The target is the antibiotic biosynthesis monooxygenase from a Chloroflexota bacterium.

Target sequence: MTLEGRIRSVLLLQPRDGDYDALVALFKQHDILGLAMREAGCLNAELQVPVNRTGPIVVTAVWTSAAGYAAWRSHPVRERLSTDIERLTERAPESIAGGVYTIAAAVG

Starting nanobody, numbered sequentially along the chain: QVQLQESGGGLVQAGGSLRLSCAASGSIHSIFLFGWYRQAPGKLRELVAAIFNSGIPAYADSVKGRFTISRDNAKNTVYLQMNSLKAEDTAVYYCNADRGLWSWGGNYWGQGTQVTVSS

A model of the two together, with the target as the first chain:
């Protein structure tokens, strides 16, 4: 099954005080990636820790449609966890890193 | 920080049209994603349509071809043109604004506007 033509999202979360493990644990505790797959048309999702533990955690996902991704952006779990996420991350300025992409080529 | 003012709801006969508007104000630089959601009695709130700051729209299958979402970035306003309305479109319609990716909790909701489609 090819992912070409699908939508990929990329979210960058800078862990506060370098505490990567706390942010990973939050995602696992609430099964955040699993919710996206079950409730928003997410085909796959990963939370990635930089190998050298410098810089942001990357959350990436592939979606069946832009509508699925849009619905995920407003999913209630995101509001419920907003205080915990804010406590565990450093806030970026209004210039947001990450994005939404069309997958132009894929193998595997 | 962001206030949303919805307008345009009301009572309309099946087959008719309505245009919803939602203006964003407050601490805004740009809105990454506007959305319209609806909630009928006894049902969960569901996405109707969304539009990215690029102008690319997304629609729920149930409204494709009948509803059109658009936005005016200069006015920070989103619109929903609803044509060929059906009784099942009856719901409270909510505007949503999402400021950006770092804003895990940056979603803002309007108070809702009632749309009632009579047969």
């Amino acid at each position: 099954m090819t992912l070409e033509g699908r939508i990929r999202s990329v979210l960058l979360l800078q862990p506060r005080d370098g505490d990567y493990d706390a942010l990973v644990a939050l995602f696992k505790q609430h099964d955040i990636l699993g919710l996206a797959m079950r409730e928003a048309g997410c085909l796959n999702a990963e939370l990635q820790v930089p190998v050298n533990r410098t810089g942001p955690i990357v959350v990436t996902a592939v979606w069946t449609s832009a509508a699925g991704y849009a619905a995920w952006r407003s999913h209630p779990v995101r509001e419920r966890l907003s205080t915990d996420i804010e406590r565990l991350t450093e806030r970026a300025p209004e210039s947001i890193a990450g994005g939404v992409y069309t997958i132009a080529a894929a193998v595997g | 920080q962001v206030q949303l003012q919805e307008s345009g709801g009301g009572l309309v006969q099946a087959g008719g049209s309505l245009r919803l508007s939602c203006a964003a104000s407050g601490s805004i630089h740009s809105i990454f994603l506007f959305g319209w959601y609806r909630q009928a009695p006894g049902k969960l709130r569901e996405l109707v349509a969304a539009i990215f700051n690029s102008g690319i729209p997304a629609y729920a299958d149930s409204v494709k071809g009948r509803f059109t979402i658009s936005r005016d970035n200069a006015k920070n306003t989103v619109y929903l043109q609803m044509n060929s309305l059906k009784a099942e479109d009856t719901a409270v319609y909510y505007c949503n604004a999402d400021r950006g990716l770092w804003s895990w909790g940056g979603n803002y909701w309007g108070q809702g506007t009632q749309v009632t489609v009579s047969s």

Every structure and binding effect described here is a computed prediction, not a measurement.

Problem: Round 1 takes the starting nanobody as its template. What follows from L33E in CDR1 with L101R and W102Y in CDR3?

Solution: The predicted effect is strongly negative. In the template, L33 rests against target A70 and R73, L101 against target G99, and W102 against target R91, P93 and E94. The variant cannot be placed reliably, so its contacts are unknown. Charging two hydrophobic contact residues may be costly, but no single edit can be blamed.

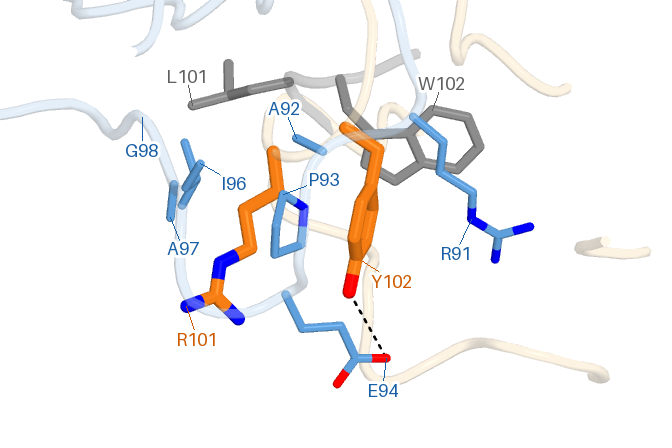
W102Y and L101R near target R91, P93, E94 and A97, with old side chains gray, new ones orange and target residues blue. Here and below, any dashes link polar atoms that lie close in one sampled model; the description keeps to bonds found in a majority of the models.

Problem: How do the CDR3 edits D98I and N107W fare in round 2?

Solution: They are predicted to be tolerated, scoring about level with the template, which stays. I98 replaces a salt bridge to target R73 with nonpolar contact. W107 gives up a hydrogen bond to that arginine's backbone and contact with target S74, but reaches target R78 and E79, hydrogen bonding to the latter. Binder N96 also gains a bond to target S74. Gains and losses plausibly cancel.

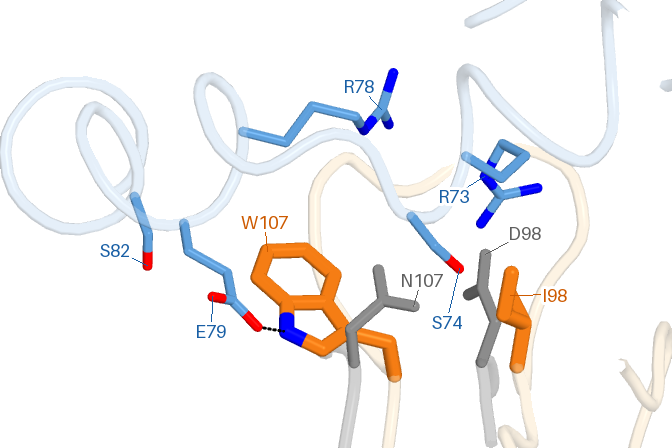
N107W and D98I beside target R73, S74, R78 and E79.

Problem: Round 3 combines H29Y and L33V in CDR1 with W102Y and G105P in CDR3. What happens?

Solution: The variant underperforms in silico. The shorter V33 loses target A70 and only grazes target R73, while Y102 keeps just target E94 of the tryptophan's partners. Position 29 remains marginal. New contacts from P105 to target R78 and from binder F32 to target R73 apparently do not make up for the smaller side chains.

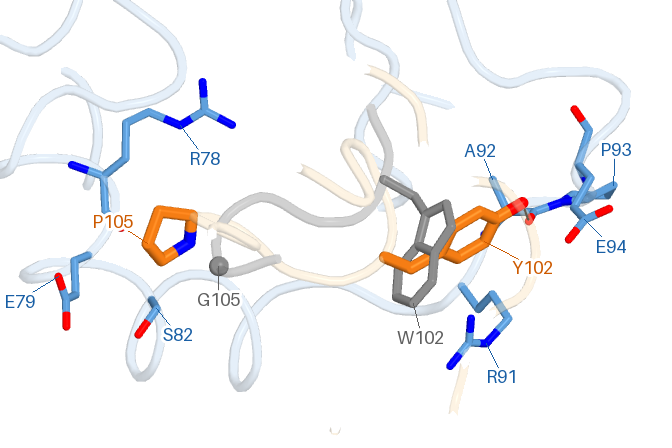
W102Y and G105P with target R78, S82, R91, P93 and E94.

Problem: What does round 4 yield with H29S in CDR1 and L101R and W102Y in CDR3?

Solution: The modelled interaction is essentially unchanged, and the template is kept. S29 drops a faint contact with target E94. R101 leaves target G99 and skims target L11, R73, A97 and G98, while Y102 brushes target L12, L13, R91 and A92. Since both CDR3 edits are accommodated here, L33E becomes the likeliest culprit in round 1.

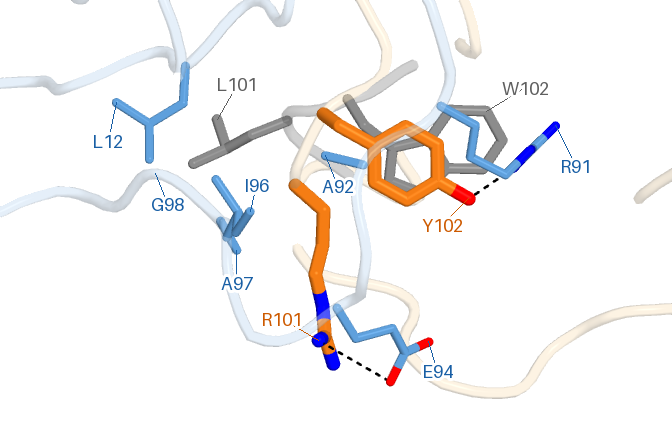
W102Y and L101R near target L12, R91, A92, A97 and G98.

Problem: In round 5, what comes of F52W in CDR2 plus G100W and N107E in CDR3?

Solution: The variant scores far below the template and has no dependable pose. Binder F52 had lain against target Y69, while the G100 backbone and N107 both hydrogen bonded to target R73. Tryptophan may be too bulky at 52 or 100, and glutamate lacks asparagine's hydrogen bond donor, but these causes cannot be separated.

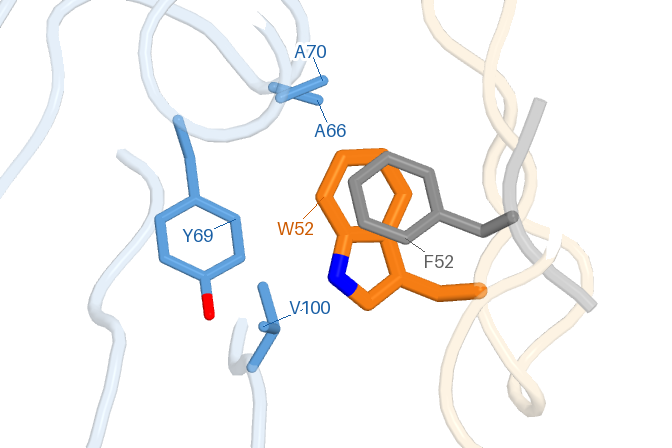
F52W beside target A66, Y69, A70 and V100.

Problem: Round 6 makes A58W in CDR2 and R99H, W102V and W104Y in CDR3. How does it compare?

Solution: The combination is predicted to be severely damaging, leaving no credible binding arrangement. Binder W104 had nestled among target L11, F27, I32, R78, S82 and I85 and hydrogen bonded to the backbone of target R78. Tyrosine would probably fill that largely hydrophobic pocket less well. The edits also remove the salt bridge from binder R99 to target E94, shrink residue 102 and put bulk against target A66 and A67, so the blame may be shared.

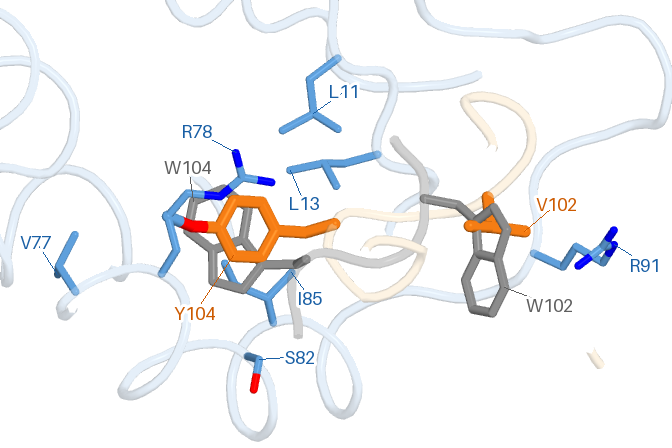
W104Y and W102V with target L11, R78, S82, I85 and R91.

Problem: What is the result in round 7 of I56L in CDR2 together with W102Y in CDR3?

Solution: The pair outperforms the template in silico and is carried forward. Residue 56 has no lasting target contact before or after. Y102 leaves target R91, P93 and E94 for target A97, in a loop. The smaller ring may suit that spot, but W102Y has also appeared in neutral and weaker variants, and the contacts do not clearly explain the gain.

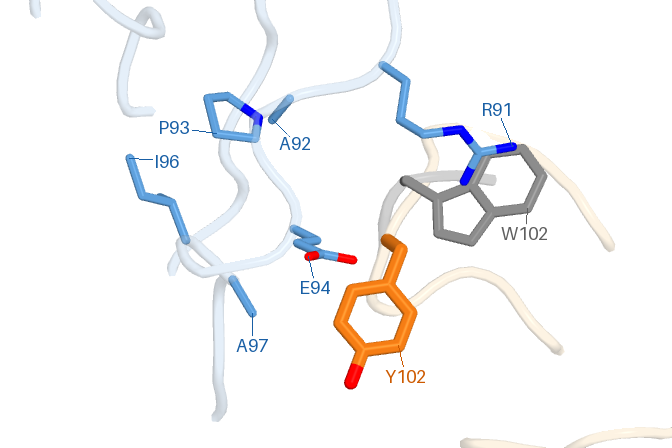
W102Y near target R91, P93, E94 and A97.

Problem: Round 8 brings L56V and Y59F to CDR2 and D98E and G100R to CDR3. Which way does the prediction move?

Solution: The modelled interaction gets weaker. E98 keeps the salt bridge to target R73, and the CDR2 edits change little directly. R100, however, loses glycine's backbone hydrogen bond to that arginine and finds no replacement. The loop may need glycine's flexibility there. Added contacts from binder L47 and L101 do not rescue the variant.

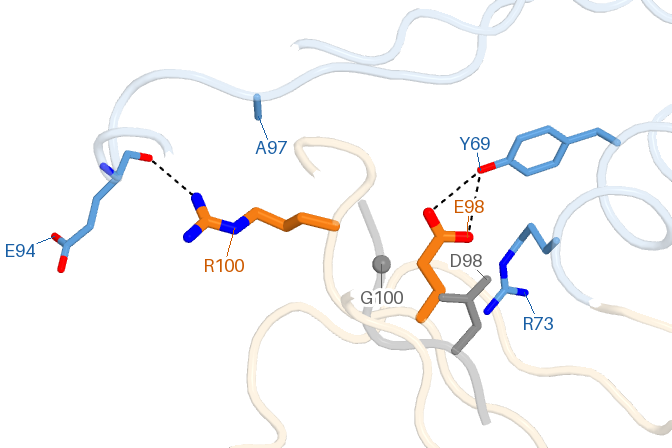
D98E and G100R with target Y69, R73, E94 and A97.

Problem: How does round 9 turn out with D98Y and N107L in CDR3?

Solution: It scores below the template. Y98 lies against target R73 and bonds to its backbone, but forfeits the salt bridge. L107 still meets target S74 but cannot form asparagine's hydrogen bond. Round 2 gave up the same polar links while gaining target R78 and E79. Here the compensation, including a backbone bond from binder S103 to target R73, seems insufficient.

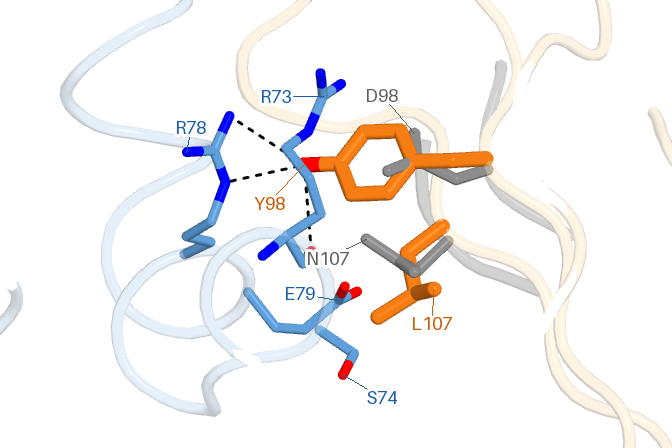
D98Y and N107L beside target R73, S74, R78 and E79.

Problem: What do N53D, P57L and A58G, all in CDR2, do in round 10?

Solution: They are predicted to be advantageous, and this variant becomes the template. D53 makes no steady contact, L57 grazes target A66, and G58 touches target A66 and A67 more lightly than alanine did. The gains are next door: binder F52 now meets target A70, and binder L56 meets target I7 and A66. Removing a proline and adding a glycine may let CDR2 settle against the alanine-rich helix.

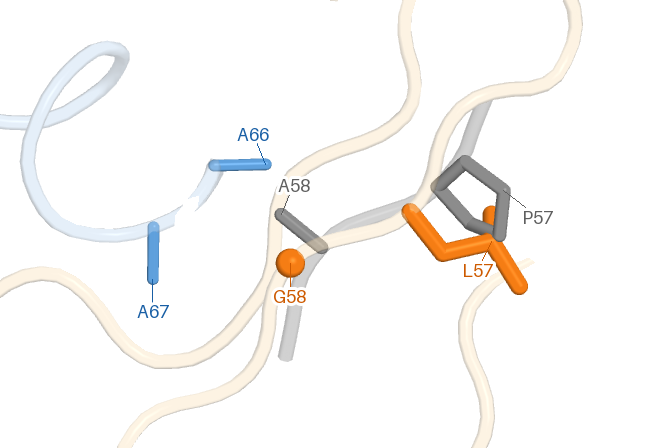
A58G and P57L next to target A66 and A67.

Problem: Round 11 introduces H29D, S30R and F34M in CDR1 and L101K in CDR3. What is the effect?

Solution: The predicted effect is positive, and all four edits join the template. Where serine made no steady contact, R30 forms a salt bridge with target E94, an acidic loop residue. Binder D98 also sits more closely against target R73. D29, M34 and K101 have no persistent partner on the target. The new charge pair is the most evident explanation, though it is not tested alone.

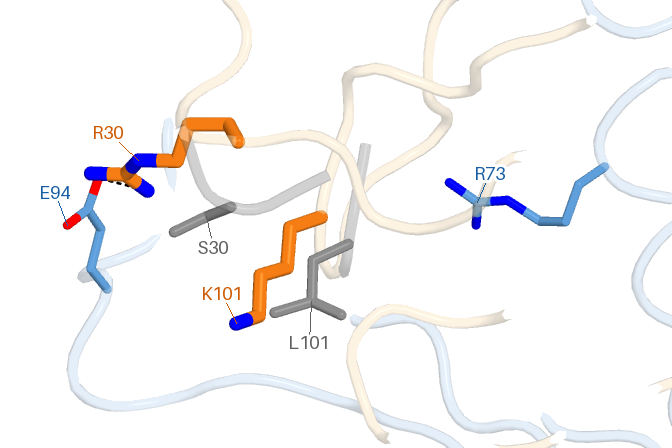
L101K and S30R with target R73 and E94.

Problem: In round 12, how do F32L in CDR1, Y59H in CDR2 and G105R in CDR3 perform?

Solution: Together they underperform in silico. Binder F32 had spanned target Y69, R73 and V100, whereas leucine retains only the arginine. Binder Y102 also loses target G98 and G99, and position 59 stays peripheral. R105 gains target S82 and binder F52 gains target A66 and V100, but the broad aromatic face at 32 appears hard to replace.

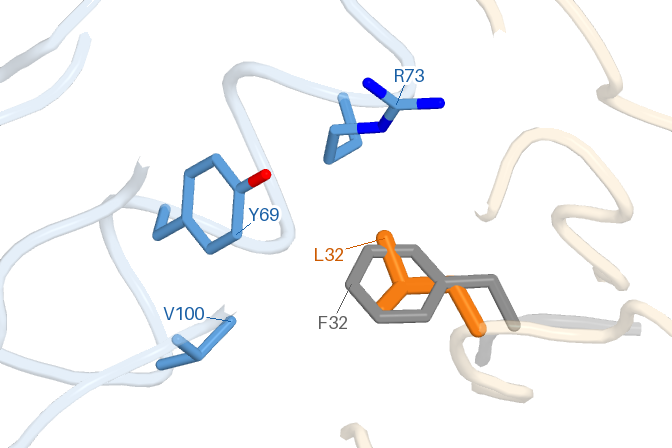
F32L among target Y69, R73 and V100.

Problem: What happens when round 13 makes L57I and Y59G in CDR2 and D98E in CDR3?

Solution: The modelled interaction gets much weaker. The edited residues keep their contacts, including the salt bridge to target R73. Elsewhere, binder F32 loses target Y69 and V100, and binder S103 loses its backbone bond to target R73. The longer glutamate or the missing tyrosine ring may shift the loops, but the local contacts do not account for so large a drop.

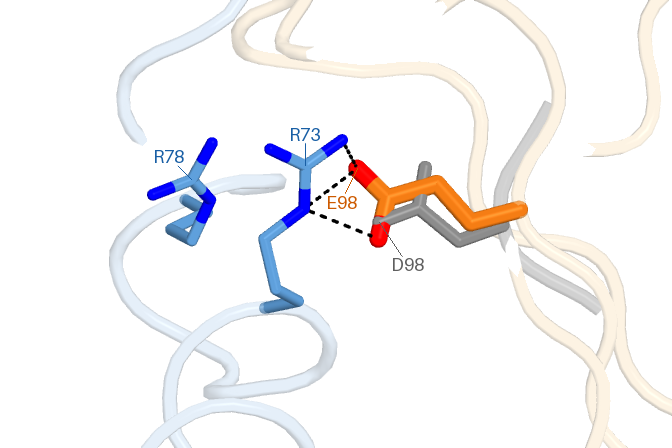
D98E beside target R73 and R78.

Problem: Round 14 joins F52W, L56R and L57M in CDR2 with G100D in CDR3. Where does it stand?

Solution: It scores far below the template, with no trustworthy placement on the target. Binder F52 had covered target Y69 and A70, and L56 had covered target A66, a nonpolar patch that probably suits neither extra bulk nor charge. G100, with its backbone bond to target R73, is replaced too. Round 5 also paired F52W with the loss of this glycine, so the two effects remain entangled.

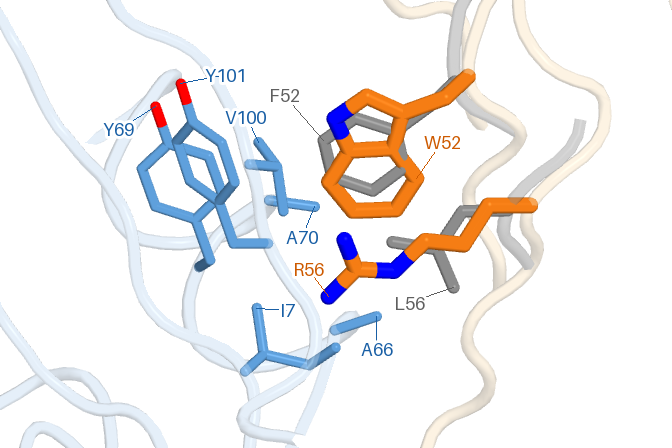
F52W and L56R, laid onto the earlier design's pose, near target I7, A66, Y69 and A70.

Problem: What does round 15 show for I28T and M34T in CDR1 with N107Q in CDR3?

Solution: The predicted effect is negative. Q107 preserves asparagine's contacts with target R73 and S74, and neither threonine engages the target. Yet binder F32 and D98 both lose close contact with target R73, although binder L47 gains target A70. The replaced hydrophobic residues may support CDR1 from behind, or the longer amide may nudge CDR3.

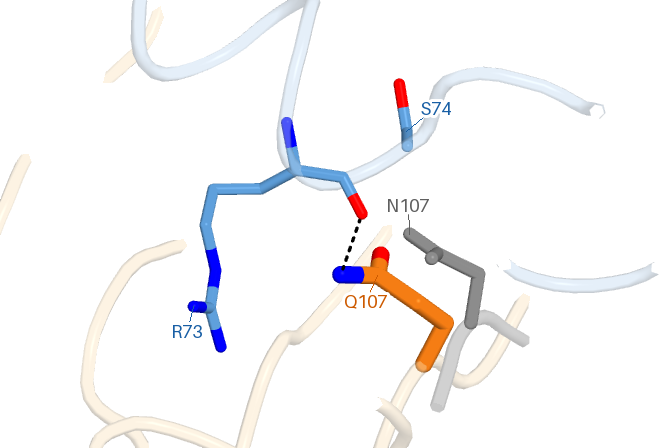
N107Q beside target R73 and S74.

Problem: In round 16, what results from A50W in CDR2 with Y102K and S103R in CDR3?

Solution: The set is predicted to be highly damaging. W50 gains target A66, A67 and A70, but binder Y37, F52 and L56 each lose contact with that helical face, as if wedged away. K102 trades tyrosine's snug fit against target G98 and G99 for glancing contacts. R103 keeps the backbone bond to target R73 but comes close to target R91, where like charges probably repel.

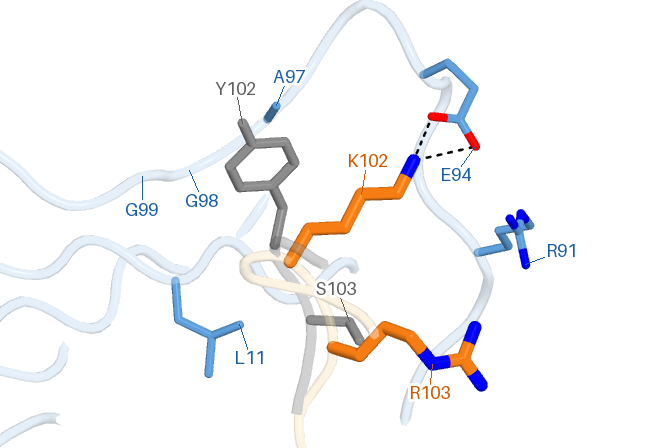
Y102K and S103R near target L11, R91, E94, G98 and G99.

The best design overall comes from round 11 and scores far above the start, with a confidently predicted interface. It carries H29D, S30R, F34M, N53D, I56L, P57L, A58G, L101K and W102Y.

Final sequence: QVQLQESGGGLVQAGGSLRLSCAASGSIDRIFLMGWYRQAPGKLRELVAAIFDSGLLGYADSVKGRFTISRDNAKNTVYLQMNSLKAEDTAVYYCNADRGKYSWGGNYWGQGTQVTVSS

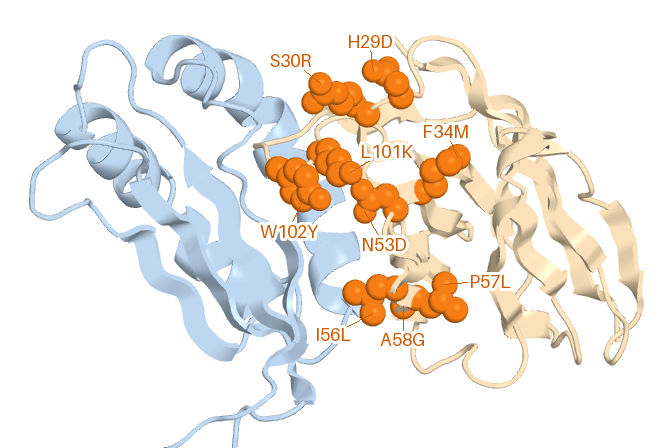
The whole final complex, with the target pale blue, the binder pale orange and side chains that differ from the start as orange spheres.

For this target, the predictions favor a binder that surrounds target R73: an aspartate at 98 for the salt bridge, backbone hydrogen bonds from G100 and S103, an amide at 107, and nonpolar cover from F32 and L33. They favor keeping W104 in the hydrophobic pocket lined by target L11, F27, I32 and I85. Binder L47, F52 and L56 suit the helical face from target A66 to A71, and binder Y37 hydrogen bonds to target A70 and S74. At the edge, binder R30 pairs with target E94, and binder Y102 lies flat over target G98 and G99.

The predictions argue against tryptophan at 50, 52 or 58, replacing G100, shrinking 32, 33 or 104, adding charge at 33 or 56, and placing arginine near target R91. Each of these occurs only alongside other edits, so each warning is an inference.